# A minibinder against a TfoX N-terminal domain

A phenylalanine on a loop marked this site on the TfoX N-terminal domain-containing protein from Microbacterium. Beside it lay nonpolar strand residues, bordered by lysines and arginines.

Target sequence: MAESGLEEKRMFGTRAFLLNGRILVGTRKAGVLLVRVSEERGTELLTEPGVSVAVMGKKSMGASWLDIDPAVIEADEELMFWVDAARESAAD

Starting binder, 89 residues: SRKALRKEIRKKMKKVKKTRKKLKKKGGGFSVEEKYDIVESDAADAFQIFADIPSKEIDEEGIELEELIEEMIEEVEEEAEAEAAAANQ

All structures and outcomes were computed by prediction, and none was measured.

Initially, the binder's second and third helices gathered around the target's Phe12, while binder Phe47 lay among target Met11, Phe12, Thr14, Ile23, Leu34, Met56, Met61 and Trp65.

## The Phe12 loop and the charged rim

The A4K/A46L/Q48L/E66D candidate's affinity probably rose above the start's. Binder Leu46 offered target Phe12 more hydrocarbon than alanine had. Leu48 gave up glutamine's hydrogen bond to the target's Met61 backbone and lay against Lys59, Met61 and Trp65. Asp66 hydrogen-bonded to the target's Phe12 backbone, which binder Glu70 released, while Lys4 made no lasting contact. Better nonpolar burial may have helped, though no substitution was isolated. This became the running best.

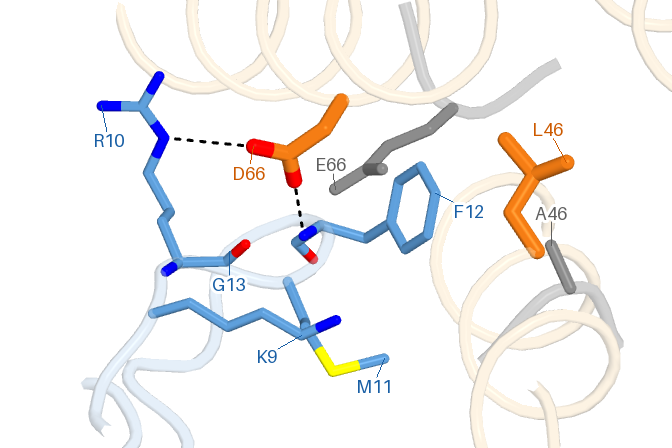
E66D and A46L near target Arg10, Met11 and Phe12, with old side chains gray, new ones orange and target residues blue. Each close-up shows one of several predicted models, with close polar atoms joined by dashes; a bond that most other predictions lack is treated as absent in the text.

The D37F/L48S/D52N/I69V candidate, set against the running best, was a weaker predicted binder. Binder Ser48 hydrogen-bonded to target Lys59 but left Met61 and Trp65. Neutral Asn52 replaced salt bridges to target Arg22 and Arg36 with a hydrogen bond to Arg36. Either loss could have mattered; Phe37 and Val69 still met target Lys58 and Phe12, respectively.

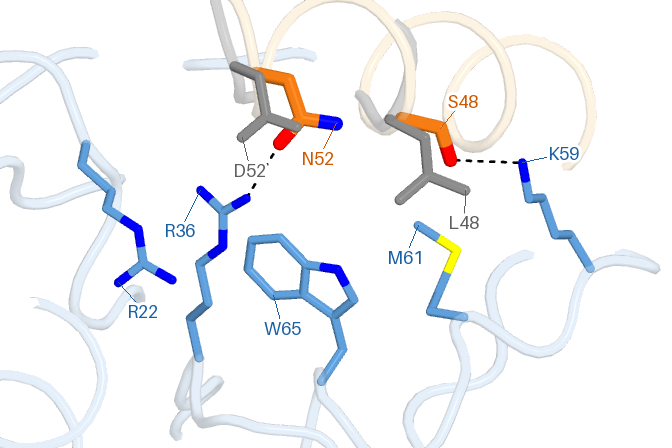
L48S and D52N with target Arg22, Arg36, Lys59, Met61 and Trp65.

The short version for D45S/L46V/D52E/I69L: likely much worse binding. The model could not place this candidate reliably, leaving only the old contacts to reason from. Serine could not retain binder Asp45's salt bridge to target Lys59, and L46V and I69L reshaped the surface against Phe12.

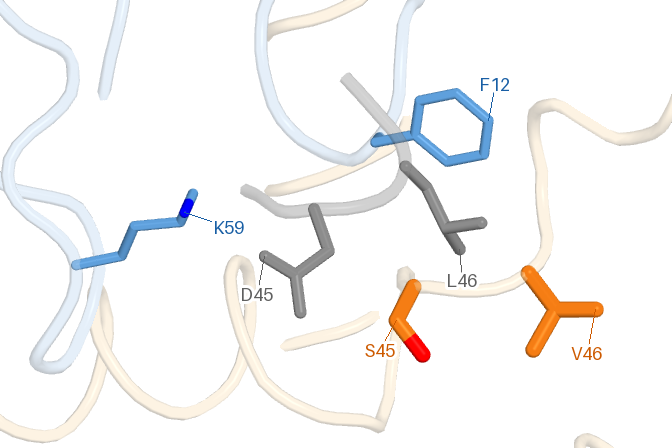
L46V and D45S, overlaid on the earlier pose, with target Phe12 and Lys59.

E40D/F47D/D52Y/E70D: a far worse predicted binder, with no trustworthy placement. Aspartate at binder position 47 would bring charge among target Met11, Ile23 and Leu34, where shedding its water would be costly. Tyr52 also forfeited the arginine salt bridges, so the cause remained ambiguous.

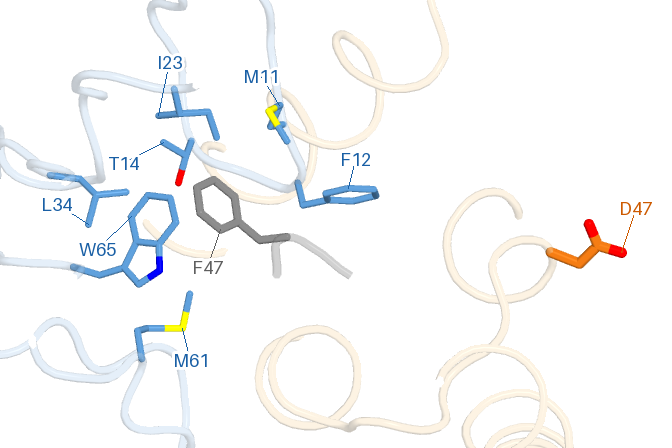
F47D, overlaid on the earlier pose, among target Met11, Ile23, Leu34 and Trp65.

The modelled interaction made by F50Y/D66E/E67P/E77G lost strength against the running best. Binder Tyr50 and Glu66 both stayed on target Phe12, but Gly77 lost the salt bridge to Lys29, and binder Glu70 let go of the Gly13 backbone. Proline and glycine may also have loosened the third helix.

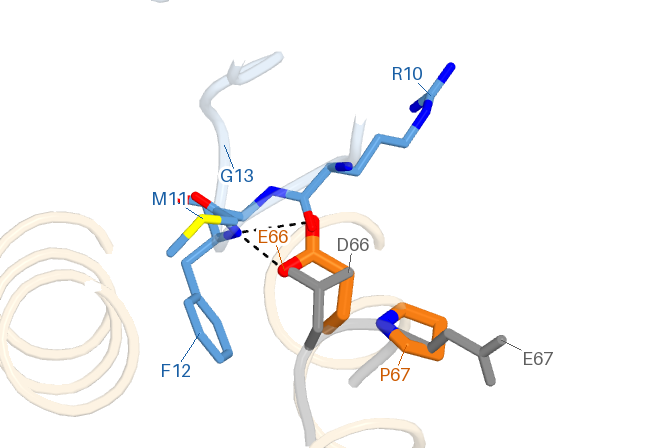
D66E and E67P beside target Arg10, Met11, Phe12 and Gly13.

## The nonpolar face and its neighbors

The A51Y/I58Y/I69W/I73Q candidate's affinity probably sank far below the running best, and its position was unresolved. Binder Ala51 had rested against target Trp65, and Ile69 against Phe12, so large rings there may have lacked room. Binder Ile58 and Ile73 had only grazed the target.

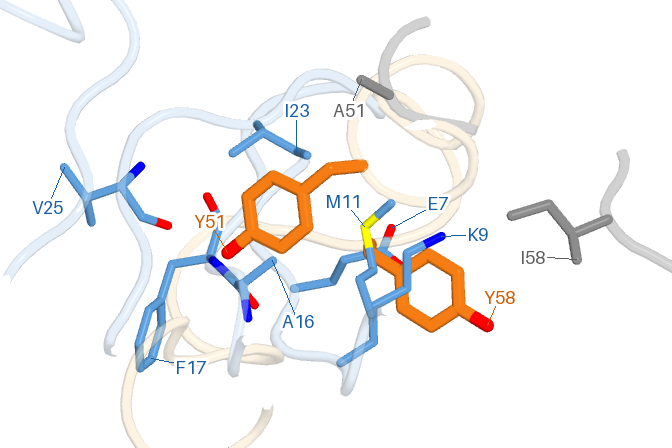
A51Y and I58Y, overlaid on the earlier pose, near target Lys9, Met11 and Ile23.

The A43D/A44G/F50E/I69L candidate was expected to bind much more weakly than the running best, and yielded no dependable complex. Binder Ala43 and Phe50 had both touched target Phe12, whose ring would be a poor partner for carboxylates. Gly44 also removed a methyl from beside target Met56, Lys59 and Met61.

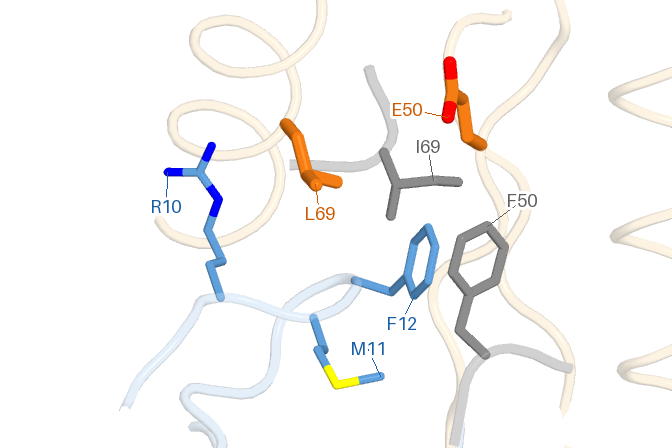
F50E and I69L, overlaid on the earlier pose, near target Phe12.

The short version for L46F/L48Y/A51D/S55N: likely much worse binding, with the docking uncertain. Aromatics replaced binder leucines that had fitted against target Phe12 and Met61, and Asp51 brought charge toward Trp65. Asparagine may also have disturbed binder Ser55's hydrogen bonds to target Glu7 and Lys9.

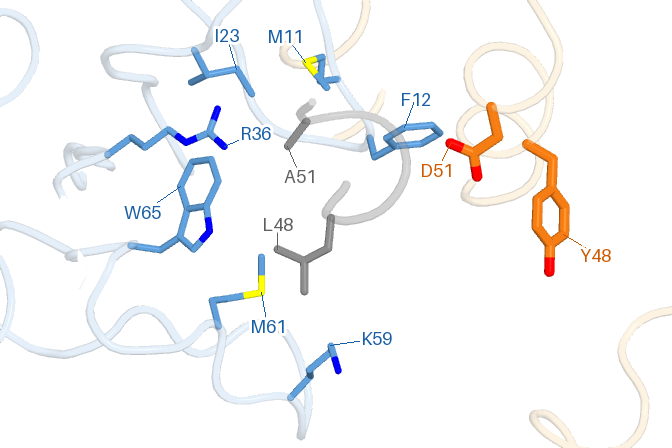
A51D and L48Y, overlaid on the earlier pose, near target Met61 and Trp65.

D45A/D52E/L65I/I69K: a far worse binder in the model, which settled on no clear arrangement. Ala45 gave up the charge paired with target Lys59, and Lys69 introduced one beside Phe12. Glu52 kept its charge, but its extra length may have misaligned it with target Arg22 and Arg36.

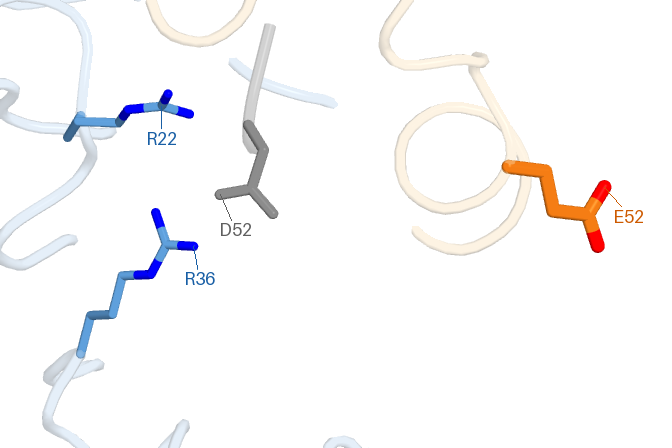
D52E, overlaid on the earlier pose, with target Arg22 and Arg36.

The predicted interaction made by F47L/L65V/D66R/I69K lost much of the running best's strength, and its geometry was unreliable. Leucine may have underfilled the space binder Phe47 had occupied. Arg66 and Lys69 also added positive charge near target Arg10 and Phe12.

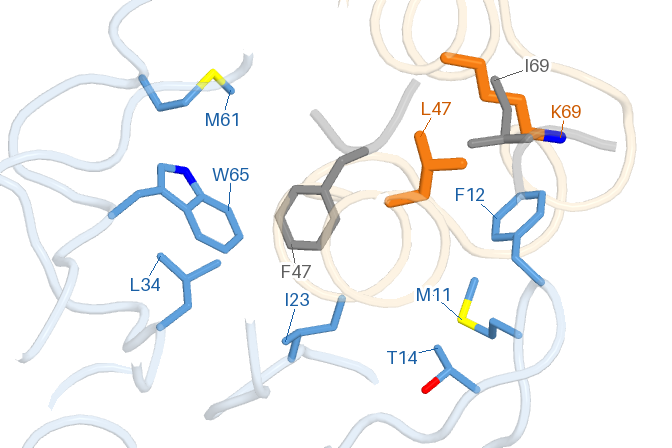
F47L and I69K with target Met11, Phe12, Ile23 and Trp65.

The F47W/E77I candidate's affinity probably fell well below the running best, without a credible binding mode. Tryptophan may have been too big for binder Phe47's pocket, although Ile77 simultaneously removed the acid paired with target Lys29.

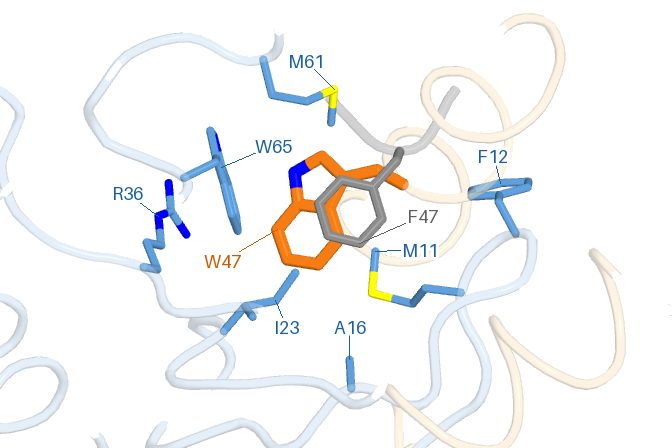
F47W, overlaid on the earlier pose, among target Met11, Ile23, Met61 and Trp65.

## The second helix and the flanking loops

The E40T/S41D/A43S/F50D candidate, set against the running best, was a far weaker predicted binder and could not be positioned with confidence. Binder Ser41 had hydrogen-bonded to the target's Lys58 backbone, which aspartate might not reproduce. Ser43 and Asp50 made the surface facing target Phe12 more polar.

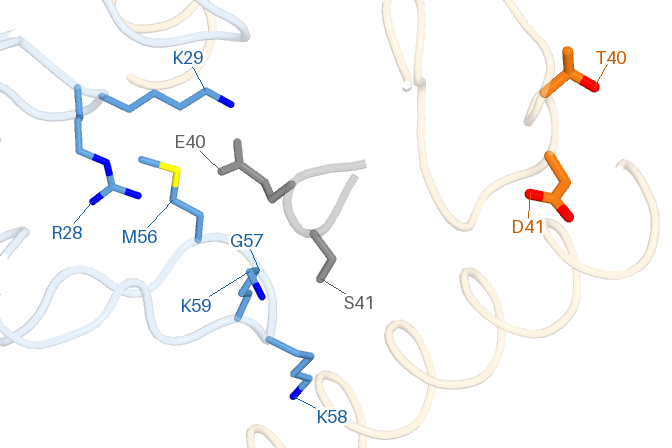
S41D and E40T, overlaid on the earlier pose, near target Lys29, Gly57 and Lys58.

The short version for A43Q/A44L: likely much worse binding, with no convincing fit. These binder alanines had faced target Phe12 and the Met56 to Met61 loop, respectively. Larger side chains may have held the helix away.

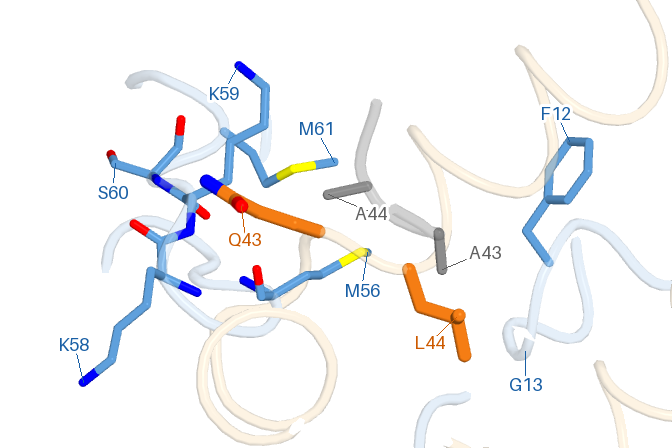
A43Q and A44L, overlaid on the earlier pose, with target Phe12, Met56, Lys59 and Met61.

D42F/A44G: a far better predicted binder. Binder position 42 made no lasting target contact before or after, and Gly44 only brushed target Met56, Lys59 and Met61, which alanine had rested against. The contacts did not explain the gain. Removing the methyl may have eased crowding, but A44G had also appeared in the much poorer A43D/A44G/F50E/I69L candidate, and D42F could have acted indirectly. This became the running best.

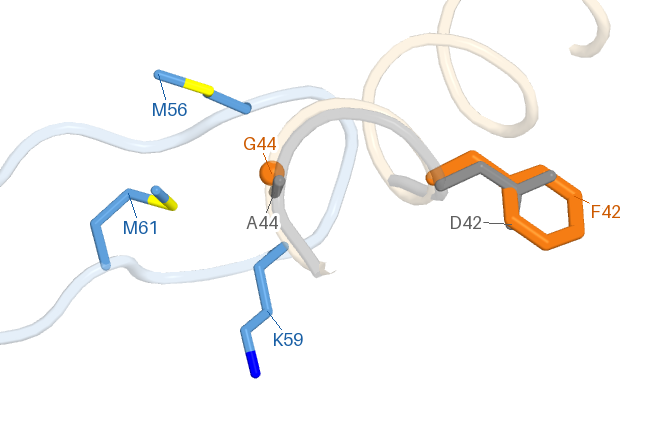
A44G and D42F with target Met56, Lys59 and Met61.

The modelled interaction made by I73L/A82E kept roughly the strength of the running best. Binder Leu73, like isoleucine, only skimmed target Phe12, Gly13 and Lys29, and position 82 stayed out of steady contact. Neither substitution was kept.

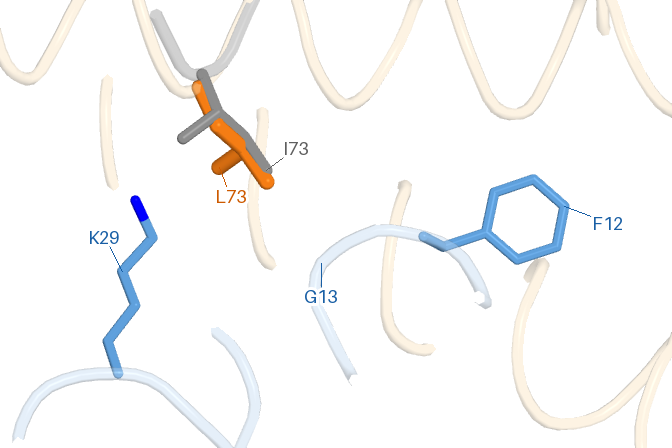
I73L near target Phe12, Gly13 and Lys29.

The L48Q/I73M candidate's affinity probably sank below the running best. Binder Gln48 hydrogen-bonded to target Lys59 and the Met61 backbone but lost Trp65, while Met73 only grazed Lys29. As with Ser48, polar bonds apparently did not compensate for leucine's nonpolar contact, though neither substitution came alone.

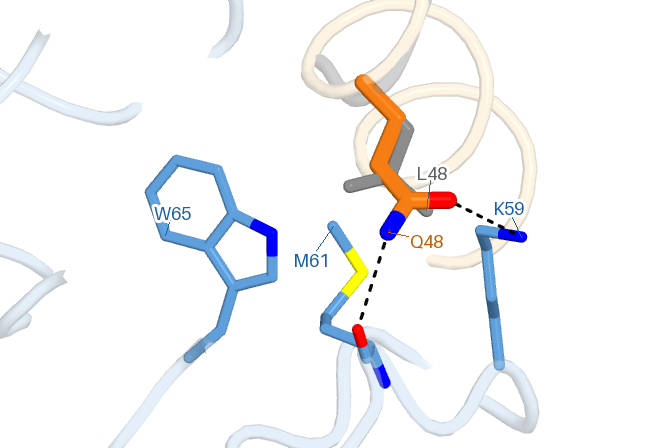
L48Q with target Lys59, Met61 and Trp65.

The A43L/D52S candidate, set against the running best, was a much weaker predicted binder. Binder Leu43 still touched target Phe12, but Ser52 lost the salt bridge to Arg36. The links from binder Ser55 to target Lys9 and from binder Glu77 to target Lys29 also disappeared. Lost charge pairing, crowding at position 43, or both may have been responsible.

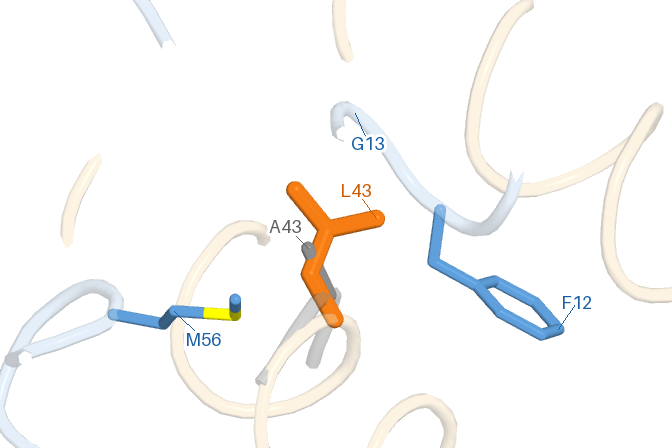
A43L beside target Phe12, Gly13 and Met56.

## The whole interface

The overall best carried A4K/D42F/A44G/A46L/Q48L/E66D. It was predicted to bind far better than the start, with a confidently modelled interface.

Final sequence: SRKKLRKEIRKKMKKVKKTRKKLKKKGGGFSVEEKYDIVESFAGDLFLIFADIPSKEIDEEGIELDELIEEMIEEVEEEAEAEAAAANQ

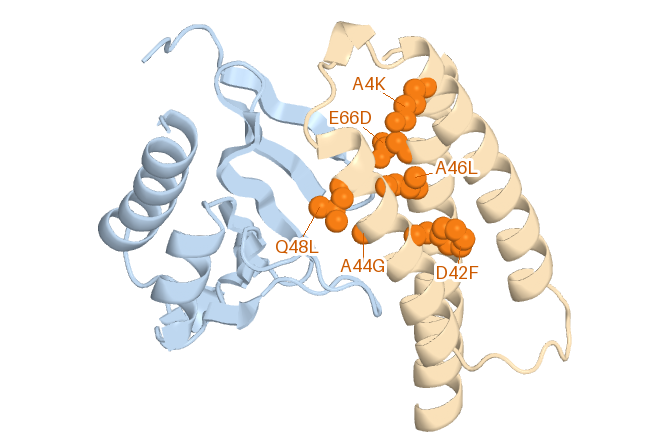
The final complex, with the target pale blue, the binder pale orange and side chains that differ from the start as orange spheres.

Because substitutions always came in groups, preferences at individual positions remained inferences. The predictions favored binder Phe47 among target Met11, Thr14, Ile23, Leu34, Met61 and Trp65, with Leu48 and a small Ala51 also covering Trp65. Around target Phe12, they favored nonpolar binder Ala43, Leu46, Phe50 and Ile69, with Asp66 and Glu70 hydrogen-bonding to the loop's backbone. Glycine at binder position 44, together with Phe42, gave the best predicted result.

At the rim, the favored design paired binder acids with target bases: Asp45 with Lys59, Asp52 with Arg36, and Glu40 and Glu77 with Lys29. Binder Ser41 and Ser55 added hydrogen bonds. The predictions argued against charge at binder positions 47, 50, 51 and 69, bulk at 43, 44 and 51, polar side chains at 48, and replacing Phe47 or Asp52.